Side-chain substitutions in a minibinder against phosphoheptose isomerase

Target, a gammaproteobacterial phosphoheptose isomerase: MSIISQHFKESAASILDNAHLESQIEAAAKHIYASFEAGGKLLICGNGGSAADAQHLSSELLNRYKRERRELPGIALTTDGSTLTSIGNDYDYSQVFSKQVSALGRPGDVLLVITTSGNSANIARAVEVAHEKSVTVVALNGKAGGKLSPILGSDDIDIIVKGDVTARIQEVHGLIIHCICELIDIYELD

Starting binder, 63 residues: SRFAHMSPAEREERAAATRLEIAVAKLERRLNARGLVSDTAGLSTEQLQEKIERLERELRELQ

Predicted structure:
């Protein structure tokens, strides 16, 4: 089996092994859409490939996914290099998302965090500040949930993609993002 | 009201959470009425209506 075929086989297995997440994905989409309906916004963050995933979700809300609909306020915290570099330089990288949540978050907003390990310090800090601001959390989490899962509350949604390989977890996160976007199209238009 | 002991900020935070719960329940009621796909084991339309009425009363008391 080629290395490419091995990646495809592993990806397909990983996707099918996580199909049980369906009800949690639906709950997350309802929660996010309900926040928009109540006048709130979605703040989104992640590191590395998960930063790209945050921006992907943001673009499909600010513009559109499949169907024409109004602009929806999904805002990635990963895009402003001046913000990221100034916080990293003046404080530390653990605060690059939490300081933005502190400035932007309001009661009824949702923070969506994307982490394949559940162990990123800047994600945990963002969640802590979200709770201080009465912002609920949706986590696209990974592995066994890491240190993040114990700090999530009963009003939060923790979607733990099981698997040992970061790349496979990220592939499932991308699928979840598309599921959320299509459900939001349905809630908005139908 | 039963919320008179709360500061204005505490009441606003509770009201925001309550508005969100109402929005979720109304969305679920709308989806039930239209027969749209839902995999969540959820409340019946009648149970959702009772929940919405309770939450709306609470919101009025908070404001």
């Amino acid at each position: 089996m080629s290395i490419i075929s091995q990646h495809f086989k592993e990806s397909a297995a990983s996707i099918l092994d996580n199909a049980h997440l369906e009800s949690q994905i639906e709950a997350a989409a309802k929660h996010i859409y309900a926040s928009f309906e109540a006048g709130g916004k979605l703040l989104i963050c992640g590191n590395g490939g998960s930063a790209a995933d945050a921006q992907h979700l943001s673009s499909e809300l600010l513009n559109r996914y499949k169907r024409e609909r109004r602009e929806l306020p999904g805002i990635a915290l990963t895009t402003d290099g001046s913000t990221l570099t100034s916080i990293g330089n003046d404080y530390d990288y653990s605060q690059v998302f939490s300081k933005q949540v502190s400035a932007l978050g309001r009661p009824g907003d949702v923070l969506l965090v994307i982490t394949t390990s559940g162990n990123s310090a800047n994600i945990a800090r963002a969640v802590e500040v979200a709770h201080e601001k009465s912002v609920t959390v949706v986590a696209l989490n990974g592995k066994a949930g890491g240190k993040l899962s114990p700090i999530l509350g009963s009003d939060d949604i923790d979607i733990i993609v099981k698997g040992d390989v970061t790349a496979r977890i990220q592939e499932v996160h991308g699928l979840i993002i598309h599921c959320i976007c299509e459900l939001i199209d349905i809630y908005e238009l139908d | 009201s039963r919320f008179a002991h709360m500061s204005p900020a505490e009441r606003e935070e509770r009201a925001a959470a309550t508005r969100l719960e109402i929005a979720v329940a109304k969305l679920e009621r709308r989806l039930n009425a239209r027969g749209l796909v839902s995999d969540t084991a959820g409340l019946s339309t009648e149970q959702l209506q009772e929940k919405i009425e309770r939450l709306e009363r609470e919101l009025r008391e908070l404001q």

The site is mostly helical. On the target, E22 to A38 present charged groups such as E26 and K30 alongside the small A34, with P107, G108 and S134 in nearby loops and I186, Y187 and D190 at the end of the chain. The binder lays its first helix across this surface, and the following loop reaches target E26 and D190. All structures and binding effects described here are predicted by computation, not measured. Each mutant is compared with the parent, meaning the best design so far.

1. V37R replaces a binder loop valine that has no steady contact with the target. By prediction, it is likely an improvement, and the mutant becomes the parent. The arginine finds no lasting partner either, so the contacts do not explain the gain.

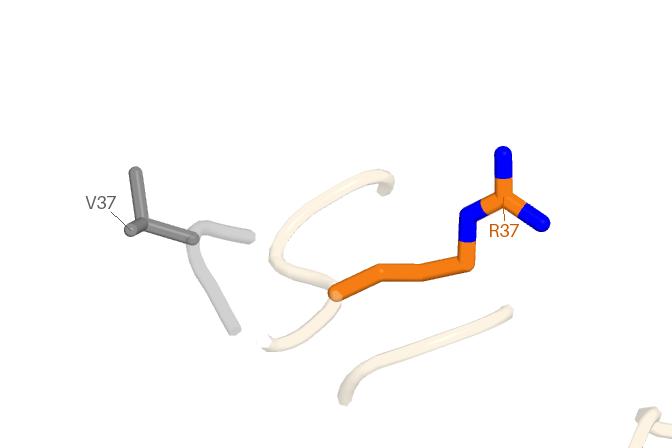
V37R, with the old binder laid onto the new pose: the old side chain is gray and the new one orange, while target residues, blue in close-ups, are too distant to appear. Here and below, any dashes link polar atoms that lie close in one sampled model; only those that persist from model to model count as bonds in the text.

2. E28W replaces a helix glutamate that lies against target K30 and forms a salt bridge with it. Provided E28W is present, the binder's hold is expected to loosen greatly, and the parent stays. The mutant cannot be placed on the target with confidence. Losing the charge pair and accommodating a bulky indole may both contribute.

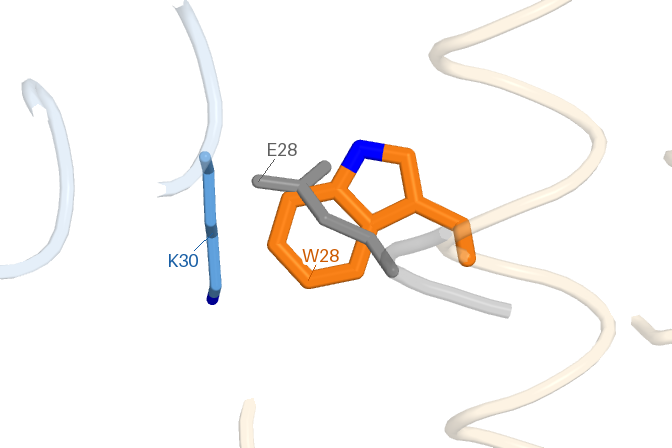
E28W beside target K30.

3. E13W and R30Y change two helix residues: E13 rests against target S134, and R30 hydrogen bonds to the backbone of target Y187. Once both are made, the binder is predicted to bind far more loosely, so neither is kept. No reliable binding arrangement emerges. Tyrosine may fail to reproduce arginine's backbone bond, but the tryptophan could equally be responsible.

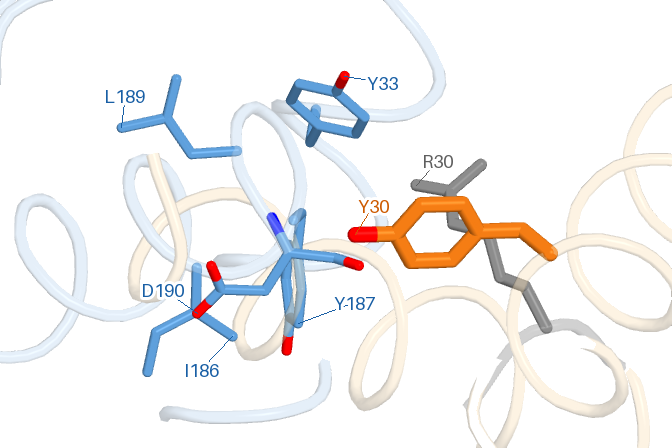
R30Y laid onto the parent's pose, with target Y33, I186, Y187 and D190.

4. L20V shortens a helix leucine that touches target H31, A34 and S35. In the computed comparison it is likely a large improvement, and it is carried forward. Valine keeps target A34 and trades the other two contacts for G108. Alanine and glycine leave the target's backbone accessible, and valine's shape may suit that surface better than leucine's forked tip.

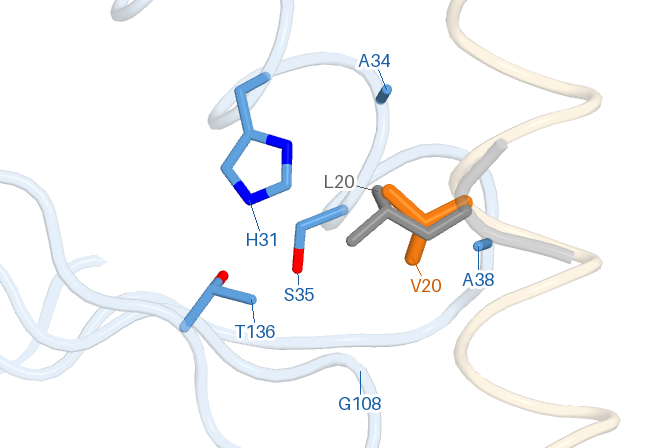
L20V among target H31, A34, S35 and G108.

5. A23F and S38H replace a helix alanine facing target A34 and a loop serine hydrogen bonded to target E26. With both present, the modelled hold loosens sharply, and the parent stands. The binder's position becomes uncertain. A phenyl ring may not fit where two alanines meet, and histidine may miss serine's bond, but the effects cannot be separated.

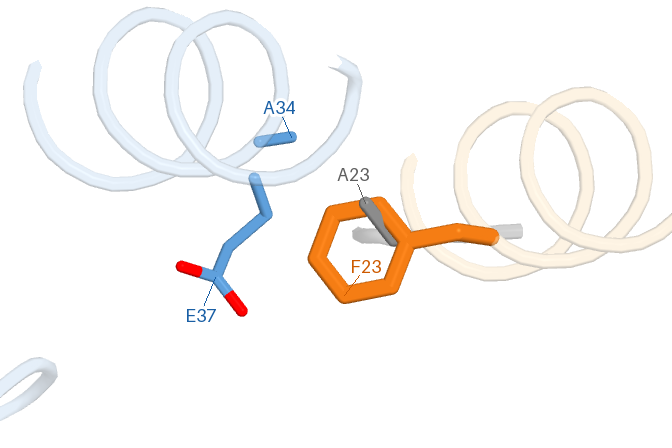
A23F near target A34 and E37.

6. A16T and R19V alter the helix where A16 sits against target P107 and R19 grazes target A38. Once they are in place, predicted binding is far weaker, and both are dropped. There is no dependable model of this complex. Both new residues branch at the beta carbon, which might strain the helix or crowd its approach to the target.

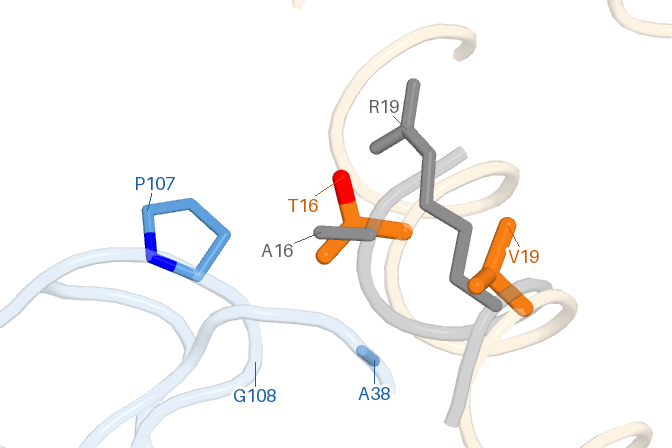
A16T and R19V with target A38, P107 and G108.

7. V20A, A23G and E28M come together. In the parent, V20 touches target A34 and G108, A23 also meets A34, and E28 pairs with target K30. The combination is predicted to be a large setback and is set aside. No convincing placement is found. Less nonpolar surface over target A34, a flexible glycine in the helix and a missing salt bridge are all plausible causes.

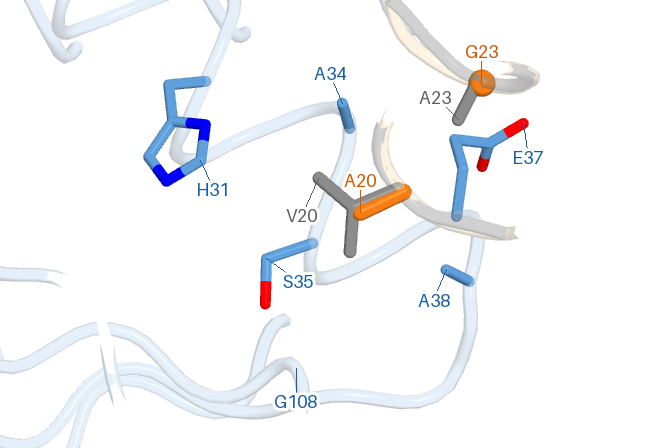
V20A and A23G laid onto the parent's pose, near target A34, S35 and G108.

8. L31H replaces a helix leucine lying against target Y187. Provided the histidine is present, the hold is expected to loosen, so the parent keeps leucine. The new side chain only brushes Y187, while binder V20 loses target A34 and binder S38 loses its bond to target E26. The more polar ring probably covers the tyrosine less well, unsettling contacts farther away.

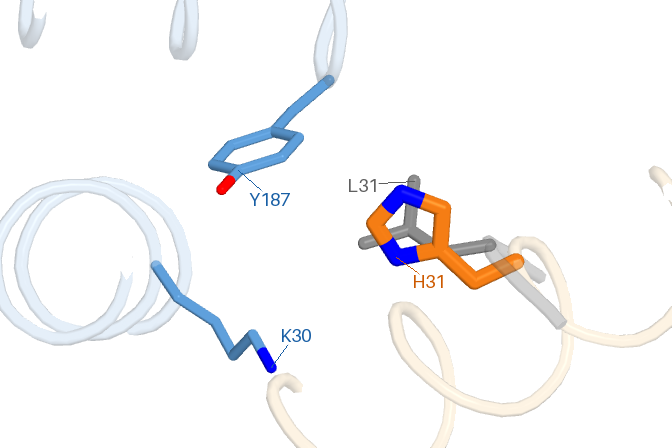
L31H with target K30 and Y187.

9. E13W, L27M and R30Y change three helix contacts: E13 with target P107 and S134, L27 with target K30 and Y187, and R30 with the Y187 backbone. Once all three are made, the computed binding is much looser, and the parent is unchanged. The complex cannot be modelled reliably. E13W and R30Y give this outcome without L27M in mutant 3, so we learn little about the methionine.

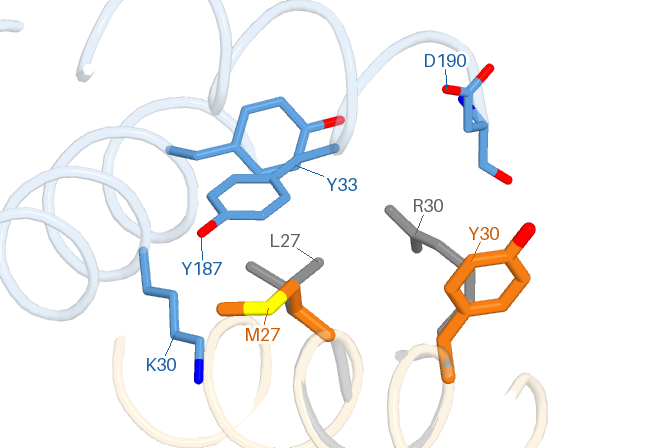
L27M and R30Y laid onto the parent's pose, with target K30, Y33, Y187 and D190.

10. V24Q and D39V replace a helix valine touching target A34 and a loop aspartate with no steady partner. The pair is a predicted improvement and gives the new parent. Q24 reaches target K30 as well as A34. V39 lies against target E22, S23 and E26, and the backbones of binder V39 and T40 now bond to E26. Binder V20 adds target S35, and binder S38 gains a bond to target K30, although binder E28 loses its contact and salt bridge with that lysine. Removing a negative charge near two target glutamates may let the loop settle closer, but neither substitution is tested alone.

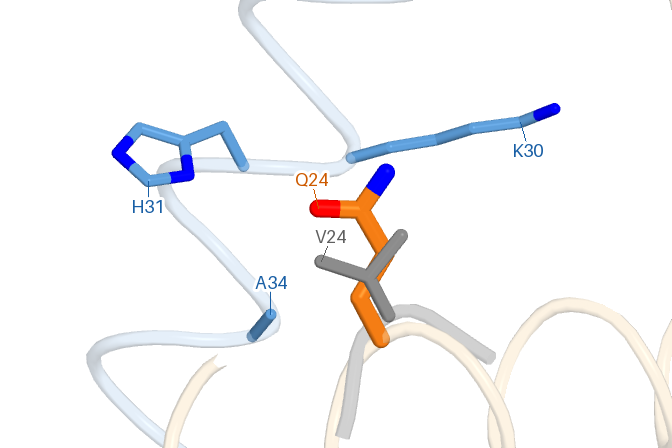
V24Q with target K30, H31 and A34.

11. E13R, L31M and L36I span the interface. E13 touches target P107 and hydrogen bonds to S134, L31 rests on target Y187, and loop residue L36 scarcely reaches target I186. With all three present, the hold is expected to tighten, and they are carried forward. R13 keeps both neighbors without the hydrogen bond, M31 adds target K30, and I36 sits against target I186 and D190. The salt bridge from binder E28 also returns. Fuller packing may explain the gain, though no single substitution can claim it.

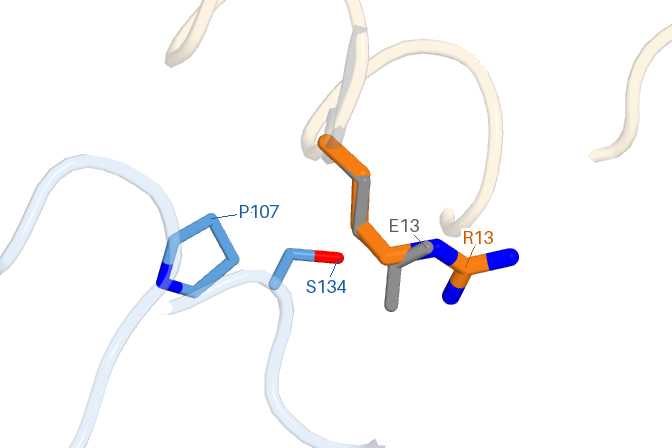
E13R beside target P107 and S134.

12. R13Y and A16L replace two helix residues that touch target P107, with R13 also meeting target S134. Once both are introduced, the binder is predicted to bind far more loosely, and the parent stays. Y13 retains only S134, while L16 still meets P107. That small contact change hardly explains so large a loss, though leucine may be too bulky beside the proline.

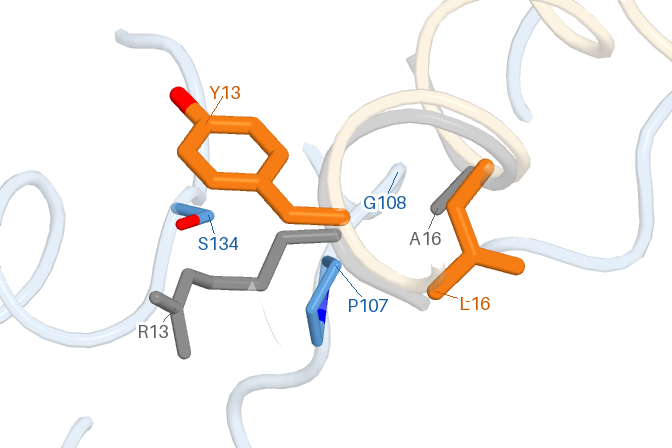
R13Y and A16L with target P107, G108 and S134.

13. M31L restores leucine where methionine touches target K30 and Y187. By prediction it is likely a wash, so M31 remains. Leucine contacts only Y187, which suggests that covering the tyrosine matters more than reaching the lysine. The gain in mutant 11 therefore probably owes more to E13R, L36I or both.

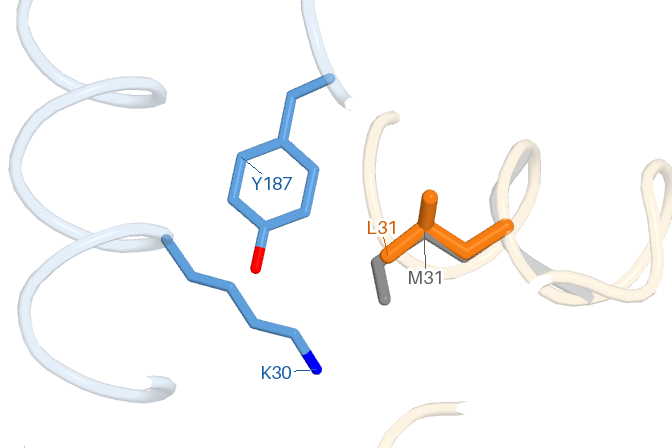
M31L with target K30 and Y187.

14. R19Q, L27D and R30N all lie in the helix. R19 skims target A38, L27 nestles among target K30, Y33 and Y187, and R30 bonds to the Y187 backbone. Provided all three are present, the modelled hold loosens greatly, and none is kept. No trustworthy complex results. Burying a carboxylate against two tyrosines is probably costly, and asparagine may be too short for the backbone bond.

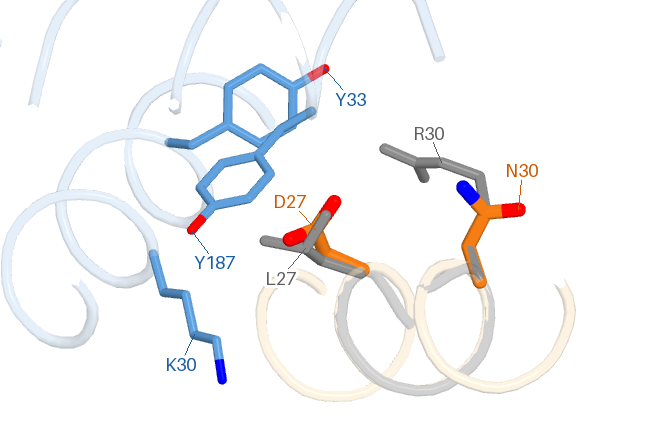
L27D and R30N laid onto the parent's pose, with target K30, Y33 and Y187.

15. V20M lengthens the helix valine that contacts target A34, S35 and G108. Once it is made, the binder is expected to bind about as before, and valine stays. Methionine touches target H31, S35 and G108, while binder Q24 loses target A34. Since a long, flexible chain is tolerated, leucine's earlier disadvantage seems to reflect shape more than size.

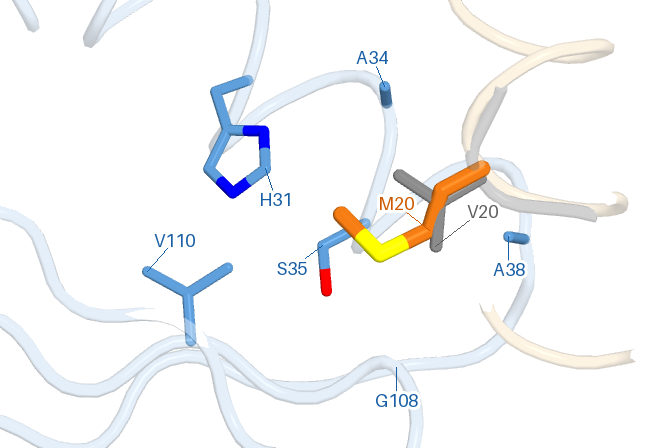
V20M among target H31, A34, S35 and G108.

16. V20A and V39P replace two valines. V20 covers target A34, S35 and G108, while V39 meets target E22, S23 and E26 and bonds to E26 through its backbone. The pair is predicted to be a large setback and is discarded. A20 only grazes target A34 and A38. P39 keeps its neighbors but loses the bond, as expected of a residue with no backbone NH. Binder T40 also loses its packing and backbone bond with E26, and binder Q24 loses target K30. Both substitutions may contribute.

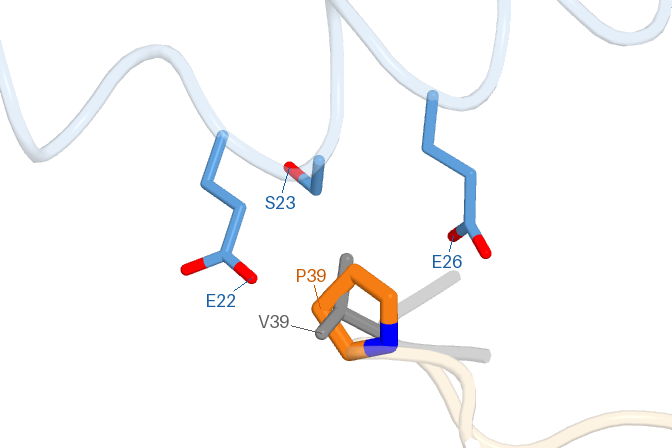
V39P with target E22, S23 and E26.

17. E21A and L27A trim two helix residues: E21 has no steady target contact, whereas L27 touches target K30, Y33 and Y187. With both present, the hold is expected to weaken greatly, and the parent stands. The mutant has no well-defined position on the target. Lost leucine packing is the likelier cause, although E21 might help stabilize the binder itself.

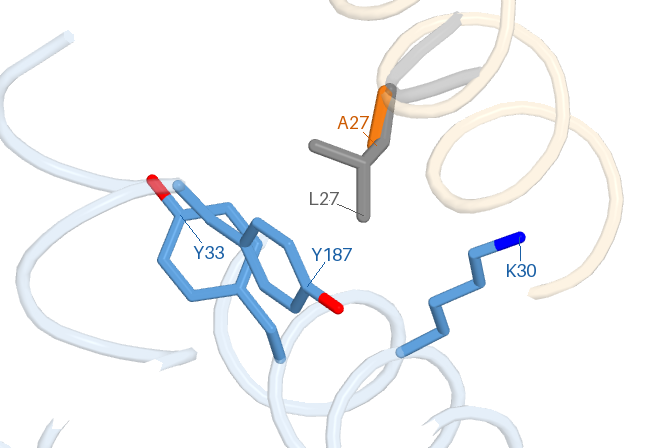
L27A laid onto the parent's pose, with target K30, Y33 and Y187.

18. R37I replaces a loop arginine that now just brushes target E26. Once isoleucine is in place, predicted binding is about the same, and R37 is retained. The new contact with E26 is equally faint. Positive charge thus seems unnecessary here, and the gain in mutant 1 remains unexplained.

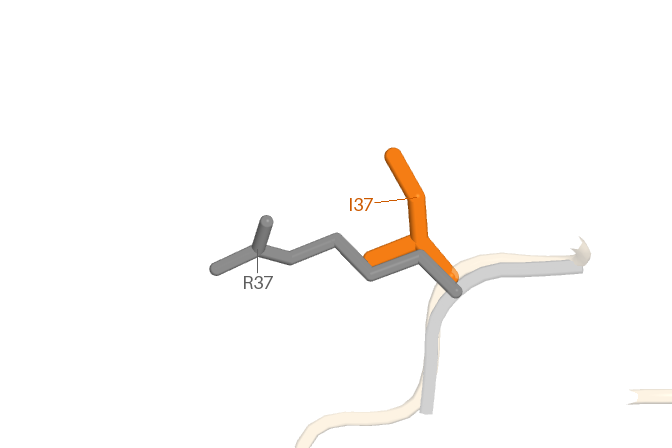
R37I, with no target residue close enough to draw.

The best design overall is mutant 11, which is predicted to bind far better than the starting binder. It carries E13R, L20V, V24Q, L31M, L36I, V37R and D39V.

Final sequence: SRFAHMSPAERERRAAATRVEIAQAKLERRMNARGIRSVTAGLSTEQLQEKIERLERELRELQ

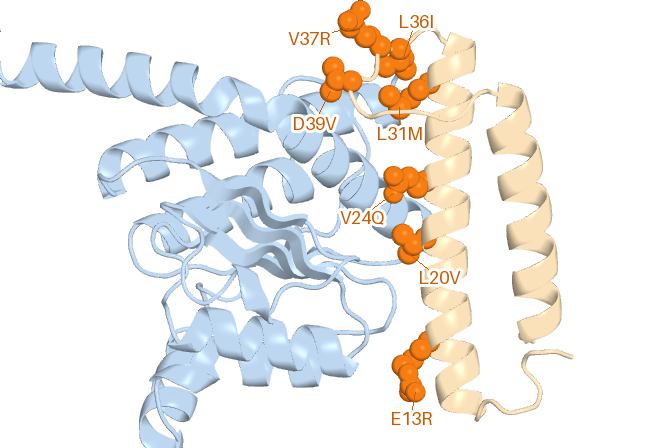
The final complex, with the target pale blue, the binder pale orange and side chains that differ from the start as orange spheres.

What does this target want from a binder? Along the helix, the predictions favor valine or methionine over leucine at binder position 20, near target S35 and G108. They favor leucine at 27 against target Y33 and Y187, and leucine or methionine at 31 over Y187. Small alanines at binder positions 16 and 23 face target P107 and A34. Around this nonpolar strip, binder Q24 and E28 meet target K30, binder R30 and R34 bond to the backbones of target Y187 and D190, and binder R13 lies against target P107 and S134.

In the loop, the favored design sets I36 against target I186 and D190, and surrounds target E26 with hydrogen bonds from binder S38, T40 and the backbone of an uncharged V39. Binder position 37 accepts arginine or isoleucine.

The predictions argue most directly against tryptophan at binder position 28 and histidine at 31. With less certainty, because the substitutions come in groups, they also disfavor aromatic residues at 13 and 30, added bulk at 16 and 23, alanine at 20, alanine or aspartate at 27, and proline at 39.